The site on this methylated-DNA--protein-cysteine methyltransferase from Bacteroidota poses a mixed chemical problem. Aromatic and methionine side chains on its helices lie among charged and polar groups, so a partner must cover greasy surface while satisfying the hydrogen-bonding groups beside it.

Target sequence: MKGSKPHKTSLKKVLPSGQPENDFFNQVWDIVRQVPKGRVTSYGAIAAALGVKSGARMVGWAMNSSHGQTPTVPAHRVVNRLGQLSGKNHFPSPTRMQELLEKEKIRVINDQIIDFEKHFWDPLKEL

Starting minibinder, 86 residues: GKPMSELSKEELIKHMRELAKKLEENLEEDFTDKDGELIAVALQAIYGPENMPLFLEFFEAFDEPEIDNKIIVSIARRAIEAVEKA

The predicted pose of the binder on its target:
């Protein structure tokens, strides 16, 4: 049990109150669709928002399956906790994730978002 | 290979059976990130109230400091049955 500062870390508390309408992958994708243009979030921040301790890995799996979903999931806006483009190899080309971020005025050098903190969007704080 | 999200029902079952057999034959076998992703995709495919306990068991298995392959095999076998039924 690590990472997030959860006010709730119960093993039985996986999702928002009551039984969720959507599975975990769709819940991840719904959060990602709300990340504004020009902003990015992290796997861990999404996991914390969904109440899944140690869930960054599972969010990563959901993001691997996000390409081609309808409505579109802006997968380029999800990076690791250091602001690195760890998911780039799931895009159609090795440079596509960076290209999408740069179109949104986010600078990337060596797979690292420059000024990451200024672009960071925390779903727990901003939803 | 192709992304796991593009696997057919039959391919998913095949890969899941291979995973379960591998872990059953050697409980000391390393459980990899791709093994976890495969199970997660299978659970996604059978999402619903009937299978919610299976989802919770999977999440709990990953909260442990060390993955227990006996638990993973149980989850995988039950997921295979659910995918086949769907």
């Amino acid at each position: 049990m690590k990472g997030s500062k959860p006010h709730k870390t119960s093993l039985k508390k996986v999702l928002p109150s009551g039984q969720p309408e959507n599975d975990f992958f769709n819940q991840v994708w719904d959060i990602v669709r709300q990340v504004p243009k020009g902003r990015v979030t992290s796997y861990g921040a999404i996991a914390a928002a969904l109440g899944v301790k140690s869930g960054a890995r599972m969010v990563g799996w959901a993001m691997n399956s996000s390409h081609g979903q309808t409505p579109t999931v802006p997968a380029h806006r999800v990076v690791n906790r250091l602001g690195q483009l760890s998911g780039k190899n799931h895009f159609p080309s090795p440079t596509r994730m960076q290209e999408l971020l740069e179109k949104e005025k986010i600078r990337v050098i060596n797979d690292q978002i420059i000024d990451f903190e200024k672009h960071f969007w925390d779903p727990l704080k901003e939803l | 290979g192709k992304p796991m999200s593009e696997l057919s029902k039959e391919e998913l079952i095949k890969h899941m059976r291979e995973l379960a057999k591998k872990l059953e034959e050697n409980l000391e076998e390393d459980f990899t990130d791709k093994d976890g992703e495969l199970i997660a995709v299978a659970l996604q495919a059978i999402y619903g109230p009937e299978n919610m306990p299976l989802f919770l068991e999977f999440f709990e298995a990953f909260d442990e400091p060390e993955i227990d392959n006996k638990i993973i095999v149980s989850i995988a076998r039950r997921a295979i049955e659910a995918v086949e039924k769907a």

All structures and outcomes here are computed rather than measured, with each substitution's effect inferred from a predicted complex. Each trial is compared with the parent sequence, the best design so far. Residues belong to the binder unless assigned to the target.

## Trial 1: E37→N and A40→V

E37→N with A40→V appears highly detrimental to predicted binding. In the parent sequence, these helix 2 residues both touch target W61, while E37 hydrogen-bonds to target N64 and A40 meets target F25. The variant has no reliable pose, so crowding by valine is only a possibility.

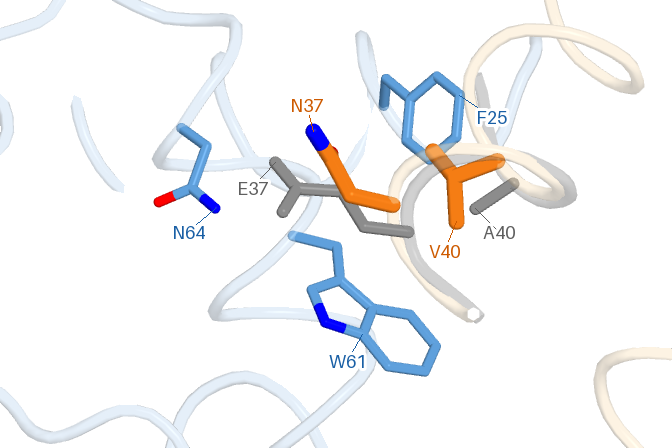
E37→N and A40→V beside target F25, W61 and N64, with old side chains gray, new ones orange and target residues blue. Here and below, any dashes link polar atoms that lie close in one sampled model; the description keeps to bonds found in a majority of the models.

## Trial 2: G36→E and Y47→S

With G36→E and Y47→S, the binder is predicted to grip far worse. G36 grazes target W61, and loop residue Y47 hydrogen-bonds to the backbone of target P20 and N22. Serine probably cannot reach as far, and glutamate may crowd the tryptophan, but no dependable complex emerges.

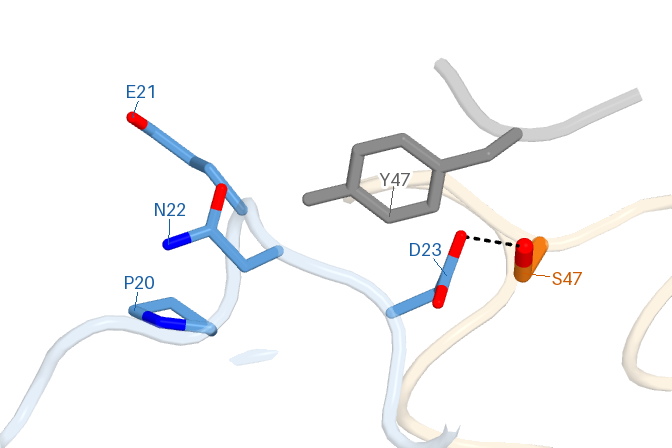
Y47→S beside target P20, E21, N22 and D23.

## Trial 3: D33→M and G36→M

With D33→M and G36→M, the modelled binder holds the target much less firmly, and its placement is uncertain. D33, on helix 2, forms a salt bridge with target R57 and a hydrogen bond to target W61. Methionine replaces neither well, though bulk at 36 may also contribute.

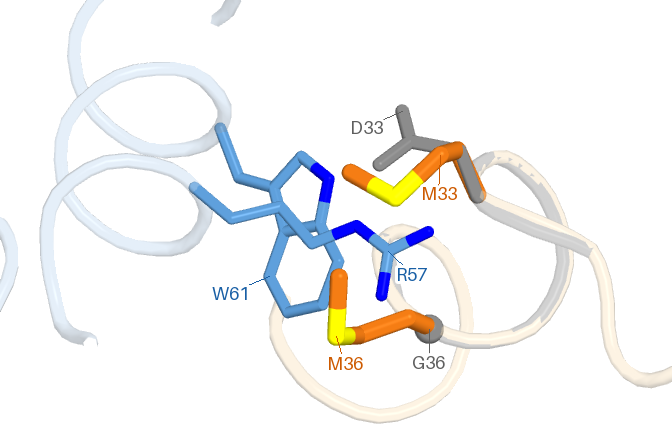
D33→M and G36→M laid onto the parent pose, near target R57 and W61.

## Trial 4: M52→W and F62→S

With M52→W and F62→S introduced in helix 3, predicted affinity falls sharply. M52 rests against target Q19 and P20, and F62 covers target R57, M58 and W61. Without a credible new pose, lost hydrophobic cover and an oversized indole both remain plausible causes.

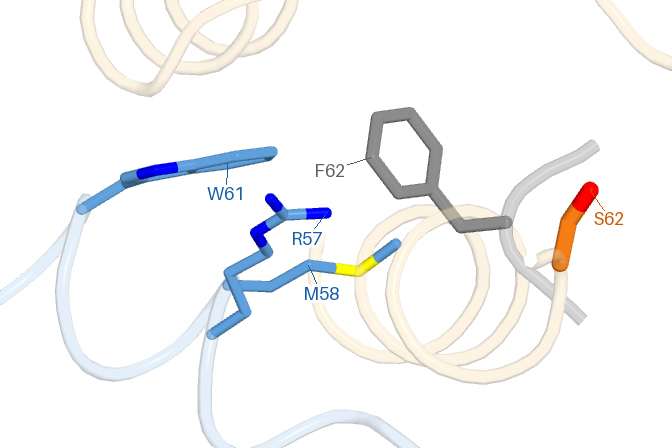
F62→S laid onto the parent pose, near target R57, M58 and W61.

## Trial 5: E37→I and P49→Y

Computed binding with E37→I and P49→Y worsens greatly, leaving no trustworthy pose. Isoleucine cannot keep the side-chain hydrogen bond to target N64. P49 makes no lasting contact, but its rigid ring may shape its loop.

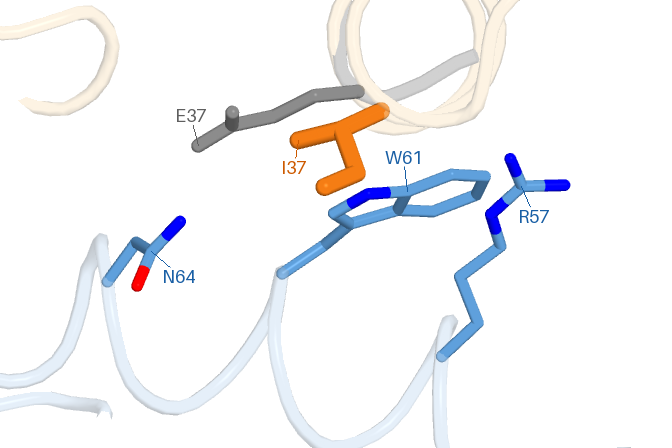
E37→I laid onto the parent pose, near target R57, W61 and N64.

## Trial 6: E37→D and E60→Q

E37→D with E60→Q appears severely detrimental to modelled binding, and the geometry is unresolved. Aspartate keeps the charge but may fall short of target W61 and N64. E60 has no consistent target contact, although its substitution cannot be excluded as a cause.

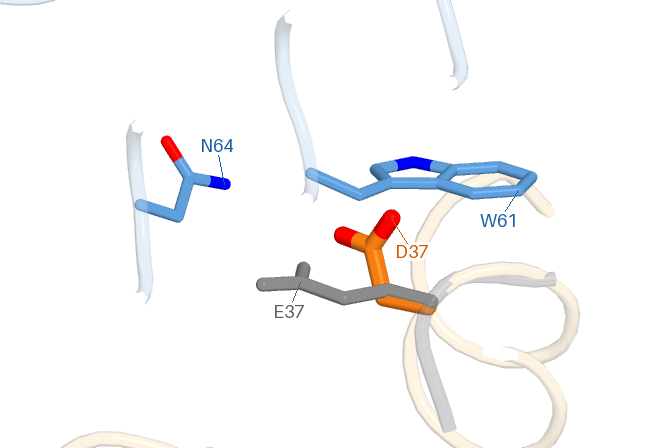
E37→D laid onto the parent pose, near target W61 and N64.

## Trial 7: Y47→V and F62→V

With Y47→V and F62→V, the binder is predicted to grip better. V47 gives up tyrosine's hydrogen bonds but lies against target P20, N22 and D23, while V62 keeps only target M58. The binder shifts, gaining hydrogen bonds from Q44 to the backbone of target F25 and from the G48 backbone to target N22. Smaller side chains may permit this reseating. Both enter the parent sequence.

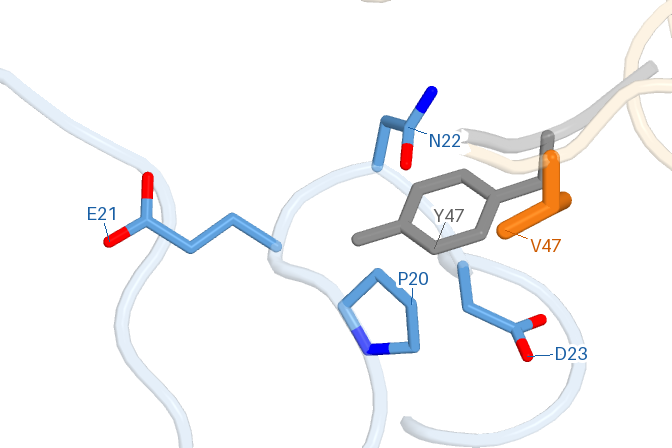
Y47→V beside target P20, E21, N22 and D23.

## Trial 8: Q44→N and F59→V

With Q44→N and F59→V, the modelled binder holds the target far more firmly. On helix 2, N44 retains glutamine's hydrogen bonds to target D23 and the backbone of target F25, and adds the backbone of target F24. On helix 3, V59 leaves target F24 but keeps target V52 and M58, which F55 now also touches in a shifted pose. The shorter amide and reduced bulk may together allow a closer fit. Both are carried forward.

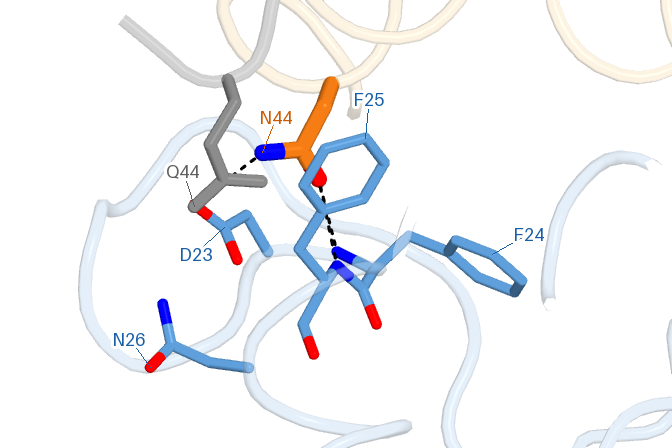
Q44→N beside target D23, F24, F25 and N26.

## Trial 9: M52→F and F58→W

With M52→F and F58→W introduced, computed affinity falls steeply. M52 now touches target L15 and P16, whereas F52 keeps only the leucine. W58 meets target M58 and W61 as before, but F55 loses target V52 and the D33 backbone loses its hydrogen bond to target W61. The larger side chains may wedge neighboring contacts apart.

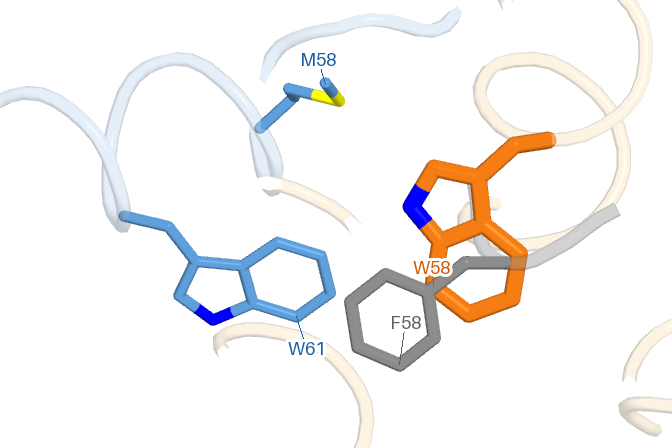
F58→W beside target M58 and W61.

## Trial 10: E37→N and V62→T

Predicted binding with E37→N and V62→T holds, and the parent sequence stays. N37 preserves packing against target W61 and the hydrogen bond to target N64. T62 keeps a backbone hydrogen bond to target R57 but no longer packs against it. Charge at 37 seems dispensable here, so trial 1 may reflect A40→V or its different background.

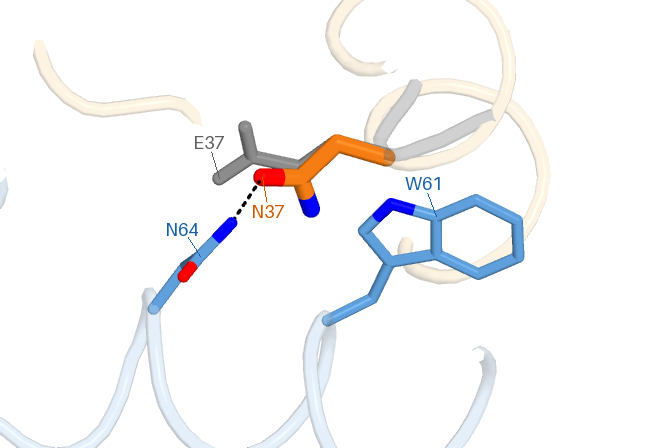
E37→N near target W61 and N64, with the old binder laid onto the new pose.

## Trial 11: G36→T and N44→Y

G36→T with N44→Y appears strongly detrimental to predicted binding, and no convincing complex forms. A bulky phenol is unlikely to reproduce the amide's hydrogen bonds to target D23, F24 and F25. Threonine may also intrude on target W61.

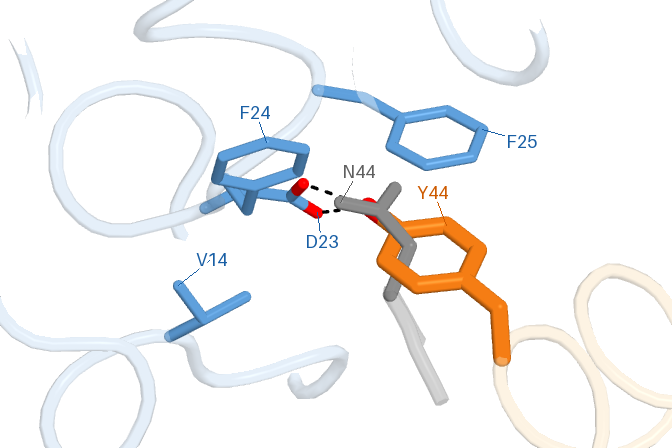
N44→Y beside target V14, D23, F24 and F25.

## Trial 12: S5→Y and A40→I

With S5→Y and A40→I, the binder is expected to grip much worse. Loop residue S5 only brushes target S65, while Y5 hydrogen-bonds to target D23 and N26 and meets target F25 and W29. I40 keeps alanine's partners, target F25, M58 and W61. However, the pose moves and N44 loses its bond to the backbone of target F25, a loss the added contacts may not repay.

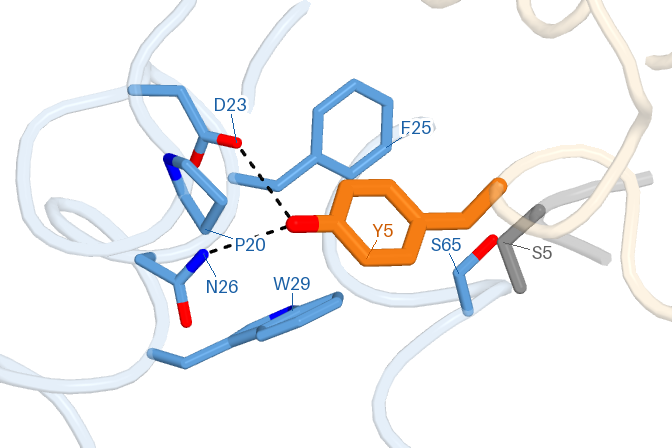
S5→Y with target D23, F25, N26, W29 and S65.

## Trial 13: A40→L and V47→I

With A40→L and V47→I, the modelled binder holds the target less firmly. L40 trades target W61 for target F24. I47 keeps target P16 but loses target D23 and a backbone hydrogen bond with target G18. N44 again loses its bond to target F25, suggesting that bulk at 40 displaces the amide one helical turn away.

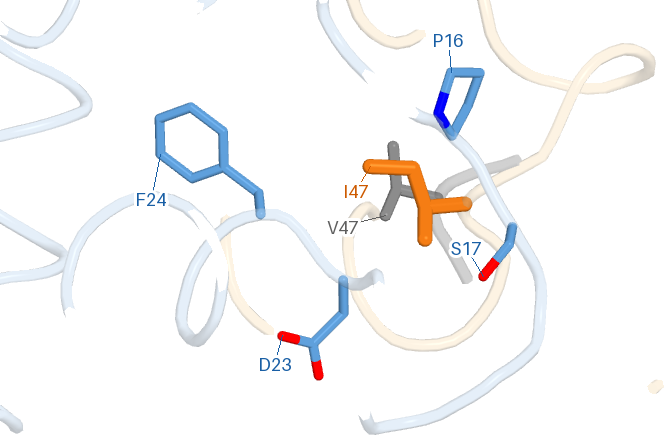
V47→I beside target P16, S17, D23 and F24.

## Trial 14: V62→L and D63→S

With V62→L and D63→S introduced, predicted affinity holds steady, and neither is kept. L62 retains target W61 but releases target R57, and S63 gives up aspartate's hydrogen bond to target S54. These contacts may be minor, or offset by new packing of D33 against target W61.

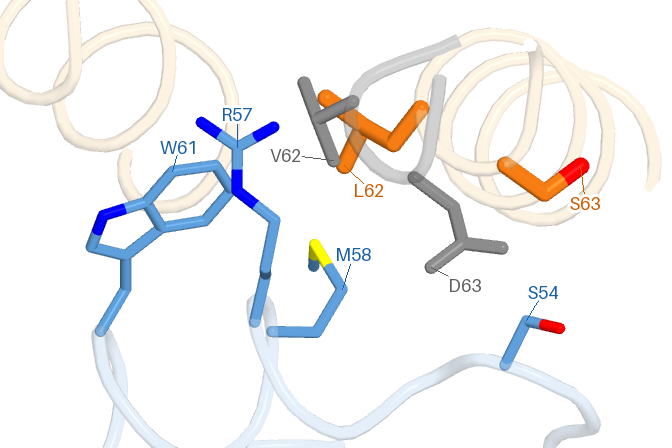
V62→L and D63→S beside target S54, R57, M58 and W61.

## Trial 15: V47→L and M52→V

Computed binding with V47→L and M52→V holds, leaving the parent sequence unchanged. In a shifted pose, L47 exchanges valine's contacts along the target loop for target F24, while V52 withdraws from target L15 and P16. The new contact may balance these losses.

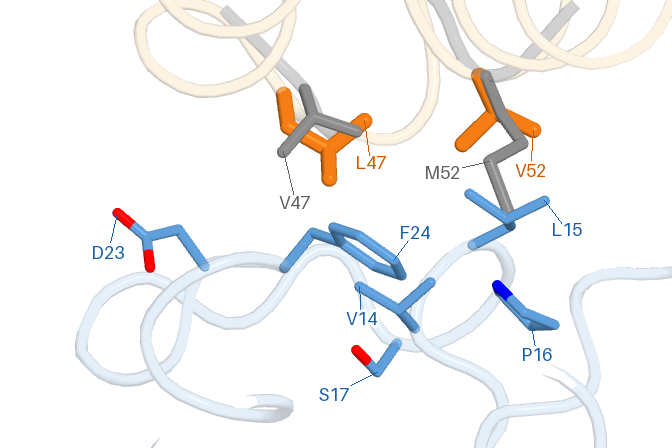
V47→L and M52→V with target L15, P16, D23 and F24.

## Trial 16: E37→F and V62→Q

E37→F with V62→Q appears very detrimental to modelled binding. F37 still lies against target W61 and N64 but cannot hydrogen-bond to the asparagine. Q62 hydrogen-bonds to target R57 without valine's packing there. Either loss could matter, despite a regained salt bridge between D33 and target R57.

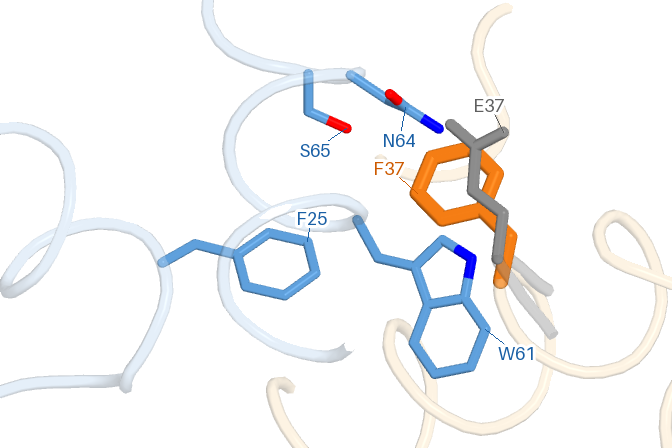
E37→F beside target F25, W61, N64 and S65.

## Trial 17: I13→L and V47→Y

With I13→L and V47→Y, the binder is predicted to grip better, and both join the parent sequence. The pose shifts, and Y47 leaves target P16 and G18 to lie against target D23 and F24, an arrangement unlike its starting one. Aromatic packing may help, but L13, in helix 1 and without a regular target contact, could contribute indirectly.

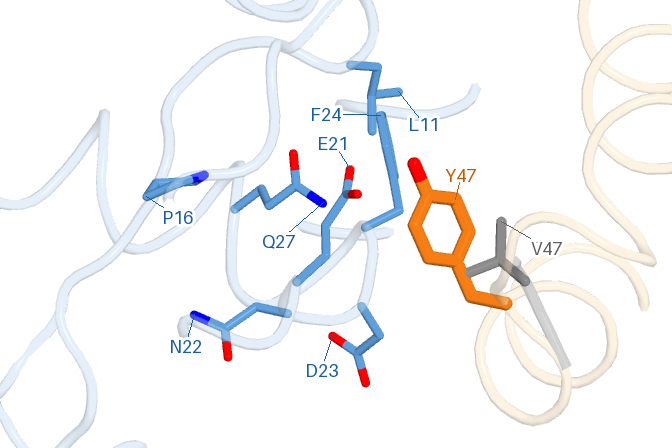
V47→Y with target P16, N22, D23, F24 and Q27.

## Trial 18: E37→Y and V62→I

With E37→Y and V62→I, the modelled binder holds the target about as firmly, and neither is kept. In an altered pose, Y37 still touches target W61 and N64 but hydrogen-bonds to target S65. I62 keeps packing against target R57 and W61 without the backbone hydrogen bond. Tyrosine's hydroxyl may supply the polar contact that phenylalanine lacks.

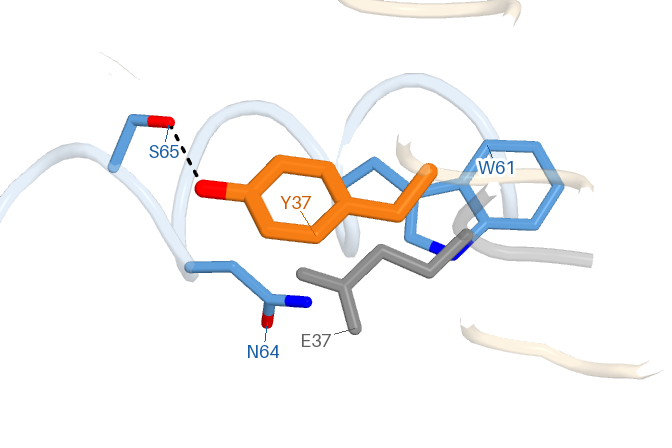
E37→Y beside target W61, N64 and S65.

## What the target asks of a binder

The best design comes from trial 17 and is predicted to bind far better than the start, with a confidently modelled interface. It carries I13→L, Q44→N, F59→V and F62→V, with tyrosine restored at 47.

Final sequence: GKPMSELSKEELLKHMRELAKKLEENLEEDFTDKDGELIAVALNAIYGPENMPLFLEFVEAVDEPEIDNKIIVSIARRAIEAVEKA

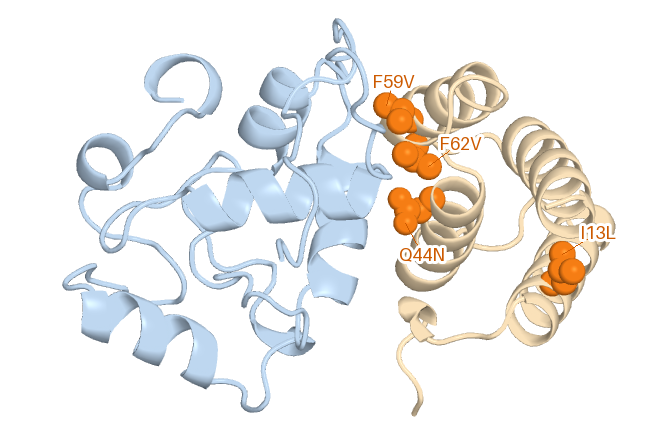
The final complex, with the target pale blue, the binder pale orange and side chains that differ from the start as orange spheres.

The predictions favor closely fitted hydrophobic cover over target F24, F25, V52, M58 and W61. Compact A40, V41, V59 and V62 supply it alongside aromatic Y47, F55 and F58. Around this patch they favor a short amide at 44 for target D23 and the adjoining backbone, aspartate at 33 for target R57 and W61, and a side chain at 37 that can hydrogen-bond to target N64 or S65. Position 62 also accepts threonine, leucine or isoleucine, and positions 52 and 63 tolerate smaller residues.

The predictions disfavor enlarging G36, A40 or F58, placing aromatic rings at 44 or 52, and making 33 or 37 purely nonpolar. Because every substitution is tested with a partner, these preferences remain inferences. Together they point to side chains that cover the hydrophobic patch without pushing the polar groups out of reach.